# An antibody Fv against a polymerase nucleotidyl transferase domain

The starting design is an antibody Fv that sits across a helix, a loop and a strand of its target, a polymerase nucleotidyl transferase domain-containing protein from the TACK group. All structures and binding outcomes here are predictions drawn from a modeled interface, not measurements.

Target sequence, possibly a single domain of the protein: MSSQEIETIAKKLVDKFRLYGIVLFGSRARGDYKPWSDYDLLIVGDFQEPYLKRLDKVFEALKDTSLPVEPHPYTLGEALEMLKKGNPLIVAALSEGIELYITPEFELLKNTYMDLVKRGLKRTKISVIVPSEEQQ

Starting design: VH: EVQLVQSGAEVKKPGSSVKVSCKASGYTFSKYDISWVRQAPGQGLEWMGEILPSLDITYYAQKFQGRVTITADESTSTAYMELSSLRSEDTAVYYCARHGYPTPGTILYWGQGTLVTVSS VL: NFMLTQPHSVSESPGKTVTISCTRSSGNIVLQQAQWYQQRPGSAPTTVIYRDDERLSGVPDRFSGSIDSSSNSASLTISGLKTEDEADYYCQSAEVSKRIVVFGGGTKLTVL

Predicted structure:
């Protein structure tokens, strides 16, 4: 039931926005959710407006859905910047997320993540440890 | 109104190259992907590749990788497809086609087609 | 890559309804969407249906599209068939993860 409804949400988003990726993350992706837990969606796309305006547009696109969606809409550039700084949301999405919609542009973000992990990026319970860009 | 106007028919010898143009009008050229699709006589539609002009990013069907080059010129709102090392089986009508927005891979508007005949 | 399989031909009488199928071999057709094109002899293709069920402006409402997630297929339905509907019909879908576009083999519709 909920997997079909998540697919419907993803379709509504791809019909409204030029997207590069949609990733379900957090407790719903890990499987340790409560009945009231949100569905955290990383939404990477071609957004031109400020963040709060994007949220308004995303909620409008999802107004008829029954699931408690928590959208996180970012541009590809923003997502890359957040990843390089070890932002816990982006790292959680890339490490444990369920990919609902993926494009070649999103693969750039995934490859950057894989590189960082290869060079020592790690998650702790309360932080993300980011490797140095260069070893000197 | 969206319009895609292609260059005229061409007759080419085997081993040569052809470059077909596609002049777009009626929309913001850089915003939409343009695909190239061909159709050999009596055959179906065959996707060759696409370009997103704003990012100058191209994708090619594996069959044409290495022989096709797709480019775009934003200043003239024109896309180009160049096919090299022509063979007789490359005889076809070549179409440019504009994708819809926002979803990539949704072809909506077609050019009139350009017949390319490859014969000795 | 994936394939889109269409019947080679279909026929039906004027005034009747025909459905043309398009089955996708792999990947989820729901998120990849399906389009339908009409092509008359000697002419460029024209879009009839996009995003599964949306008619392009100017397309009569007797043309409709649908998808079926359980069979991973799209359908074009033409009701109230007219002789002018006689054409080749192509479905199209994509594999967005690879930025690949695929057409079905085409279906010749004959209106008898």

Numbering is sequential along each chain and follows no antibody scheme. Binder residues are marked VH or VL.

VL covers the target helix that carries Glu7, Lys11 and Asp15, with VL Asp52 forming a salt bridge to Lys11. CDR-H3 lies over the end of this helix and the following loop, where target Arg18 pairs with VH Asp33. CDR-L3 and VH Tyr59 meet a second stretch of the target, from Tyr101 in the strand to Glu105. Each step is compared with the parent sequence, the best design up to that point.

## CDR-H3 and the end of the helix

Step 1 combines VH Thr103 to Met and VH Pro104 to Asp in CDR-H3 with VL Arg51 to Asn in CDR-L2. The combination is predicted to be strongly damaging.

In the parent sequence, VH Thr103 hydrogen-bonds to the backbone of target Val14, VH Pro104 rests against target Arg18, and VL Arg51 grazes target Asp15. The variant cannot be placed on the target with confidence, so its contacts are unknown. Losing a hydroxyl group and a rigid proline could unsettle the loop, but no single replacement can be blamed. None is kept.

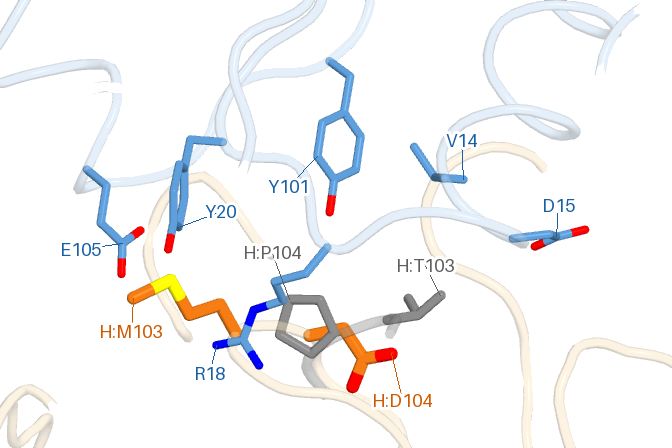
VH Thr103 to Met and VH Pro104 to Asp, overlaid on the parent pose near target Val14, Asp15 and Arg18, with old side chains gray, new ones orange and target residues blue. Each close-up shows one of several predicted models, with close polar atoms joined by dashes; only those that persist from model to model count as bonds in the text.

## The target strand and the Arg18 loop

Step 2, VL Val96 to Ser in CDR-L3, is predicted to be strongly advantageous. Valine lies against target Tyr101 and Thr103. Serine keeps the tyrosine contact and adds a hydrogen bond to the backbone of target Ile102. A small hydroxyl side chain probably suits this site because it can satisfy a backbone group of the strand, which valine's side chain cannot do. Elsewhere, VL Val30 gains a backbone hydrogen bond to target Lys11, and VL Arg51 takes over from VH Pro102 in packing against target Asp15. This variant becomes the parent sequence.

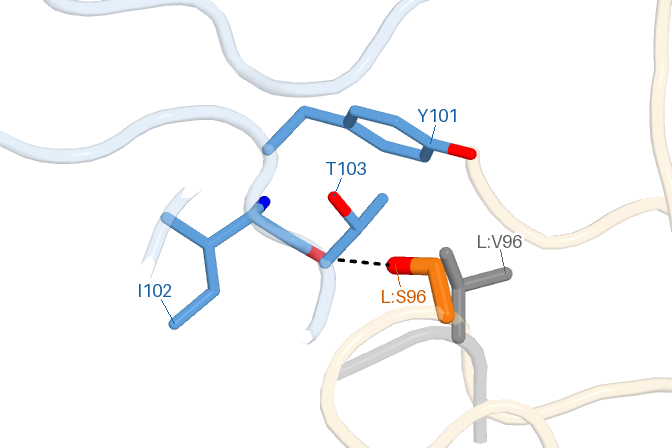
VL Val96 to Ser beside target Tyr101, Ile102 and Thr103.

Step 3 changes VH Pro102 to Val in CDR-H3, a replacement predicted to be advantageous. Proline touches target Lys16, Phe17 and Arg18, and valine gives up the arginine. Around it, VH Tyr101 gains a backbone hydrogen bond to target Arg18 and VH Leu55 settles against target Tyr20 and Glu105, while VH Thr103 loses its bond to target Val14. In this background, the benefit may come from a shift in how the loop sits more than from the valine's own contacts. The replacement is carried forward.

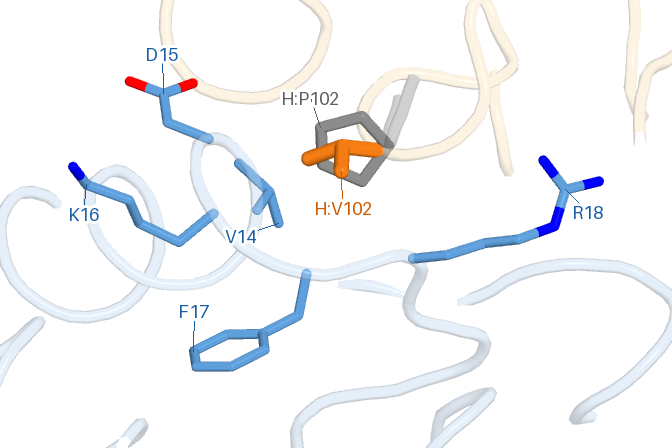
VH Pro102 to Val beside target Lys16, Phe17 and Arg18.

Step 4 brings together VH Lys31 to Leu in CDR-H1, VH Tyr59 to Met in CDR-H2 and VL Ser96 to Trp. Their joint effect is predicted to be severely damaging.

VH position 31 only grazes target Arg18 with either side chain. Methionine at VH 59 loses both the tyrosine's packing against target Pro104 and its hydrogen bond to target Glu105. Tryptophan at VL 96 loses the bond to the target Ile102 backbone and merely skims the strand, perhaps because it is too bulky to settle there. Either loss could contribute, and the parent sequence stands.

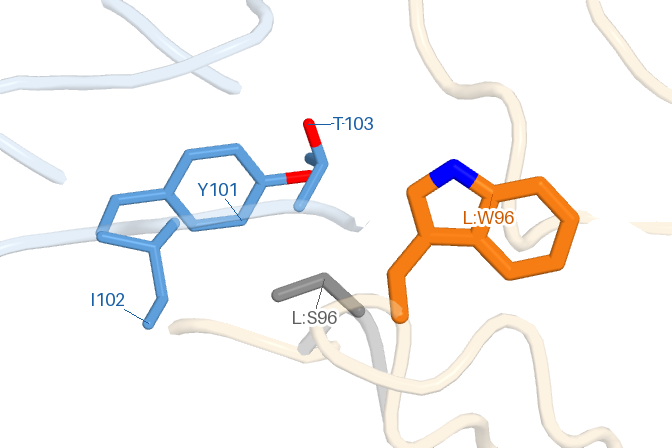
VL Ser96 to Trp beside target Tyr101, Ile102 and Thr103.

## The helix face around Lys11 and Asp15

In step 5, VH Thr103 to Arg accompanies two CDR-L1 replacements, VL Val30 to Phe and VL Gln33 to Ser. The set is predicted to be advantageous.

VH Thr103 by now has only a faint contact with target Val14. Arginine lies against that valine and forms a salt bridge with target Asp15, although it also comes near the like charge of target Lys11. VL Phe30 keeps the valine's contacts with target Glu7 and Lys11 and extends to Thr8. At VL 33, a hydrogen bond to target Asp15 gives way to one with Lys11. Meanwhile VL Leu31 trades target Lys11 for Tyr101, VH Val102 reaches target Asp15, and VH Leu55 loses its recent contacts.

Charge pairing and broader coverage of the helix are plausible reasons for the gain, but the contributions cannot be separated. All three replacements enter the parent sequence.

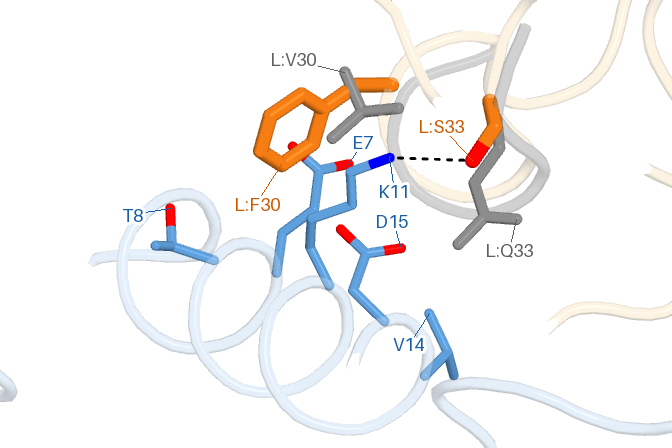
VL Val30 to Phe and VL Gln33 to Ser beside target Glu7, Thr8, Lys11 and Asp15.

## CDR-L3 and the heavy-chain loops

Step 6 changes VL Ser96 to Leu and is predicted to be strongly damaging. Leucine still meets target Tyr101, but its side chain cannot hydrogen-bond to the Ile102 backbone, and VL Phe30 also loses touch with target Thr8. Extra hydrophobic bulk appears to be a poor substitute for the polar link to the strand. Serine stays.

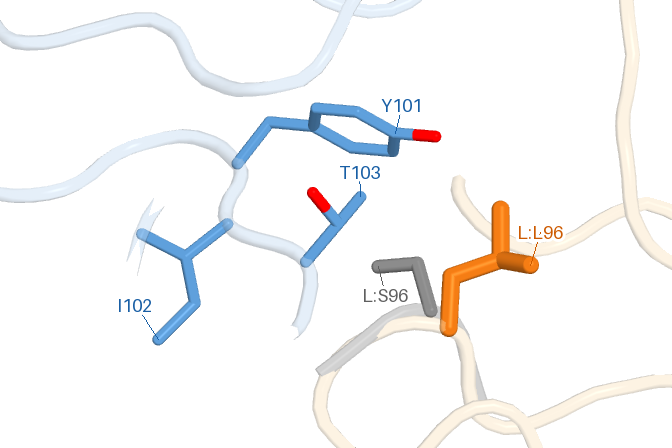
VL Ser96 to Leu beside target Tyr101, Ile102 and Thr103.

Step 7 joins VH Tyr101 to Asp, VH Pro104 to Trp and VL Ser96 to Val. The result is predicted to be damaging, and it is set aside.

In the parent sequence, VH Tyr101 lies against target Arg18, makes a backbone hydrogen bond with it and also bonds to target Asp46. Aspartate retains only a glancing contact with Arg18, as does the tryptophan that replaces proline. VL Val96 keeps target Tyr101 but lacks the bond to Ile102. Given step 2, the valine is a likely contributor, although this step does not isolate it.

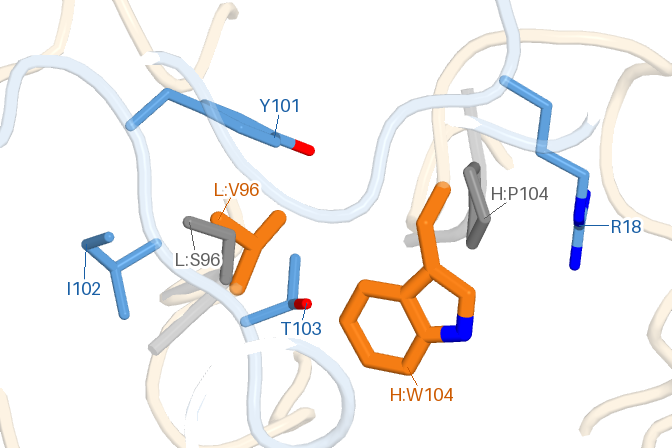
VL Ser96 to Val and VH Pro104 to Trp, with target Arg18, Tyr101, Ile102 and Thr103.

Step 8, VH Ile57 to Leu in CDR-H2, is predicted to be tolerated, with no clear change. Isoleucine has no lasting contact with the target, and leucine only brushes target Glu105. An exchange of similar side chains at the rim presumably alters little. The parent sequence keeps isoleucine.

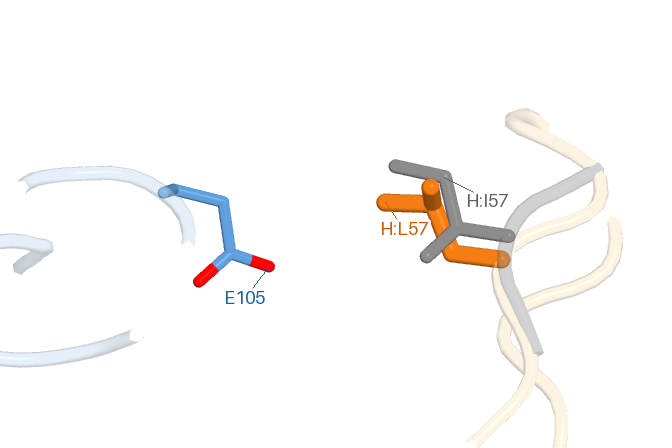
VH Ile57 to Leu near target Glu105.

Step 9 returns VH Val102 to Pro, and the reversal is predicted to be tolerated. Proline keeps the valine's contacts with target Asp15, Lys16 and Phe17 and adds Arg18. VH Leu52 also moves against that arginine, while VH Tyr101 loses its hold on target Arg18 and Asp46. These gains and losses may cancel, and the advantage of valine in step 3 seems to depend on the surrounding sequence. With no clear difference, valine remains.

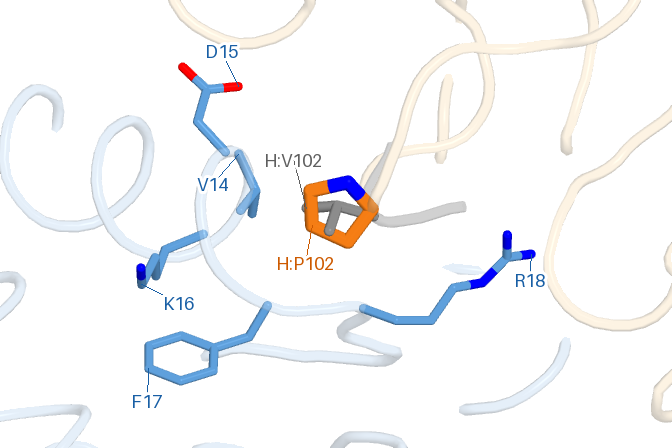
VH Val102 to Pro beside target Asp15, Lys16, Phe17 and Arg18.

Changing VH Tyr101 to Glu in step 10 is predicted to be neutral. Glutamate makes no persistent target contact, so the tyrosine's interactions with target Arg18 and Asp46 disappear. VH Leu52 again comes against Arg18 and may compensate, but the contacts do not fully explain why the loss costs so little. A well-connected residue in a model is not necessarily an essential one. The parent sequence is unchanged.

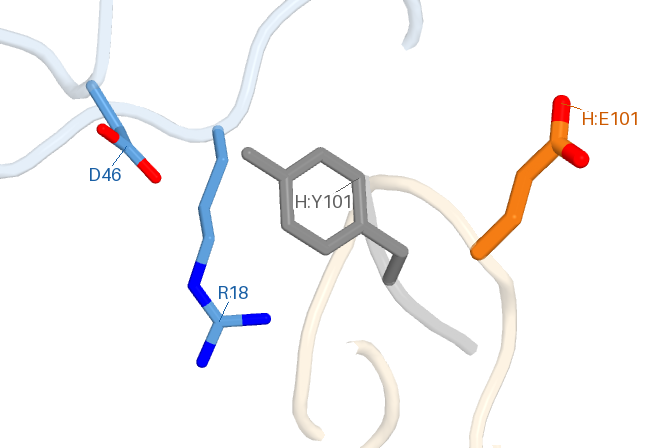
VH Tyr101 to Glu near target Arg18 and Asp46.

Step 11 changes VH Lys31 to Gln in CDR-H1 and is predicted to be tolerated. Both side chains come only marginally within reach of target Arg18. Removing a positive charge brings no evident benefit, probably because the position is too peripheral, and lysine is retained.

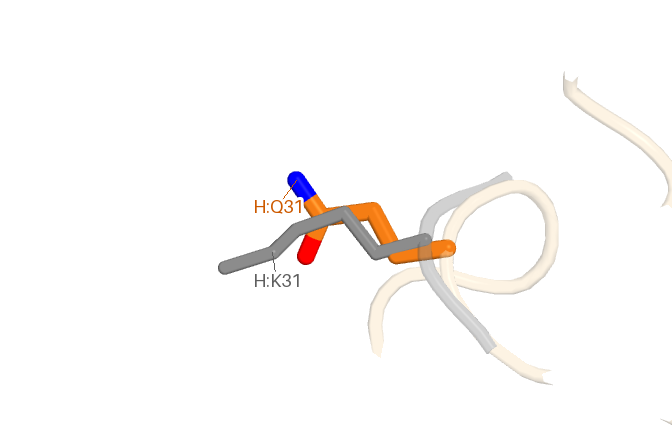
VH Lys31 to Gln, with no target residue close enough to be drawn.

## The light-chain loops from Glu7 to Glu105

Step 12 combines VH Pro104 to Tyr, VL Phe30 to Gln and, in CDR-L3, VL Lys98 to Leu. Together they are predicted to be strongly damaging.

VH Tyr104 gives up the proline's contact with target Arg18 and only grazes target Tyr101. VL Gln30 skims target Glu7, Thr8 and Lys11, where phenylalanine packs closely, and the backbone hydrogen bond to Lys11 is gone. VL position 98 stays at the fringe of target Pro104. In addition, VH Val102 loses target Lys16 and VL Leu31 loses target Tyr101. Looser packing on both helix and loop is a reasonable explanation, though the cost cannot be assigned to one replacement. None is carried forward.

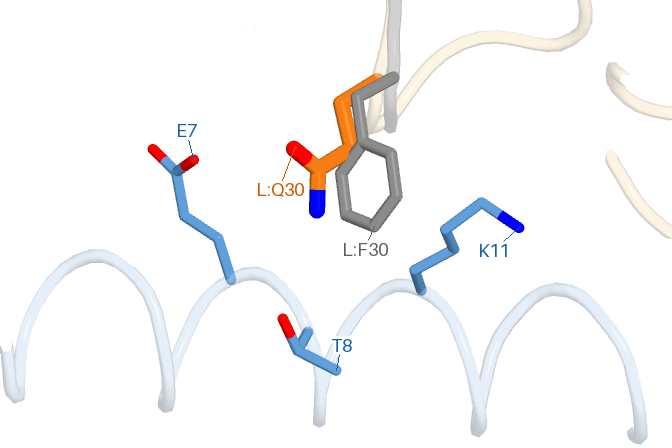
VL Phe30 to Gln beside target Glu7, Thr8 and Lys11.

Step 13, VL Arg99 to Val in CDR-L3, is predicted to be damaging. Both residues lie against target Pro104, but only arginine forms a salt bridge with target Glu105. Valine also removes a close approach to the like charge of target Arg18, yet that relief apparently does not repay the lost ion pair. Arginine stays.

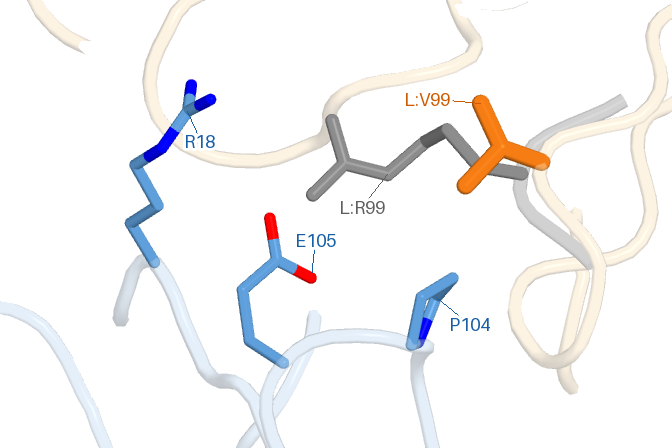
VL Arg99 to Val among target Arg18, Pro104 and Glu105.

In step 14 the replacement is VL Ser96 to Asn, and it is predicted to be damaging. Asparagine touches target Tyr101 and hydrogen-bonds to it, but the bond to the Ile102 backbone is lost. Polarity alone therefore seems insufficient: the short serine may place its hydroxyl where the longer amide cannot sit. The parent sequence keeps serine.

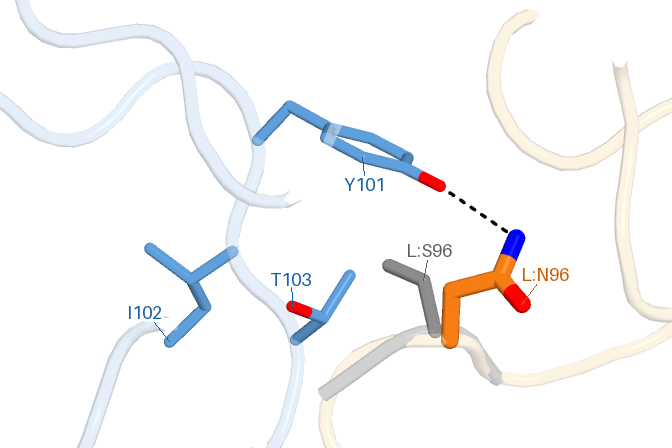
VL Ser96 to Asn beside target Tyr101, Ile102 and Thr103.

Step 15 changes VL Lys98 to Met, which is predicted to be tolerated without a clear gain. Either side chain just brushes target Pro104, suggesting that the charge here matters little. The replacement is not adopted.

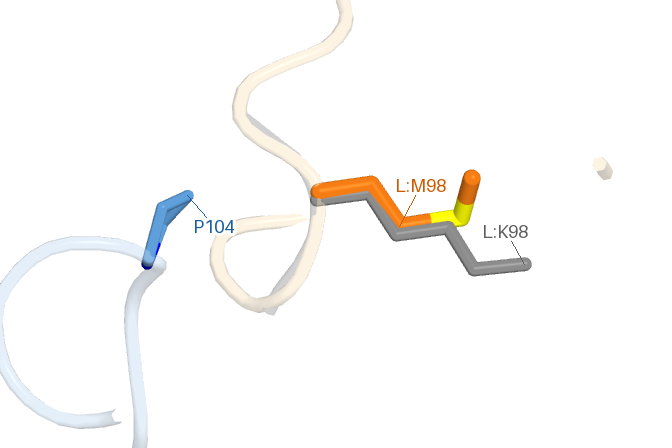
VL Lys98 to Met near target Pro104.

## The interface as a whole

The best design of the series is the variant from step 5: VH: EVQLVQSGAEVKKPGSSVKVSCKASGYTFSKYDISWVRQAPGQGLEWMGEILPSLDITYYAQKFQGRVTITADESTSTAYMELSSLRSEDTAVYYCARHGYVRPGTILYWGQGTLVTVSS VL: NFMLTQPHSVSESPGKTVTISCTRSSGNIFLQSAQWYQQRPGSAPTTVIYRDDERLSGVPDRFSGSIDSSSNSASLTISGLKTEDEADYYCQSAESSKRIVVFGGGTKLTVL

It differs from the start by VH Pro102 to Val, VH Thr103 to Arg, VL Val30 to Phe, VL Gln33 to Ser and VL Val96 to Ser. Together these replacements are predicted to be strongly advantageous, and the interface is modeled with confidence.

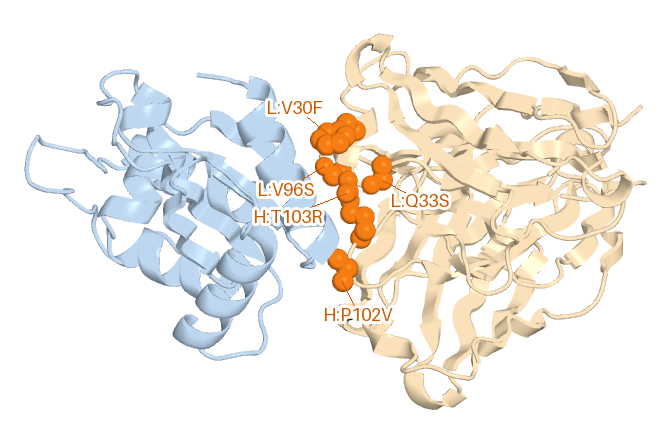
The whole final complex, with the target pale blue, the binder pale orange and the side chains that differ from the start shown as orange spheres.

Along the target strand, the predictions favor a small hydroxyl side chain at VL 96 that can bond to the Ile102 backbone. Serine outperforms valine, leucine and asparagine in direct comparisons. Nearby, they favor arginine at VL 99 to pair with target Glu105. Tyrosine at VH 59 serves the same patch, although its value is seen only in a combined step.

On the target helix, the favored set is an aromatic ring at VL 30, a small polar residue at VL 33 and arginine at VH 103 facing Asp15, with evidence for the group and not for each member. The salt bridges from VH Asp33 to target Arg18 and from VL Asp52 to target Lys11 are present in both the starting and best designs, but are untested.

VH 31, VH 57 and VL 98 accept the replacements tried, as do VH 101 with glutamate and VH 102 with proline in the best design. The predictions argue against larger or hydrophobic side chains at VL 96 and against removing the charge at VL 99. More tentatively, they favor keeping VH Pro104 against target Arg18, since every combination that replaces it is predicted to be damaging.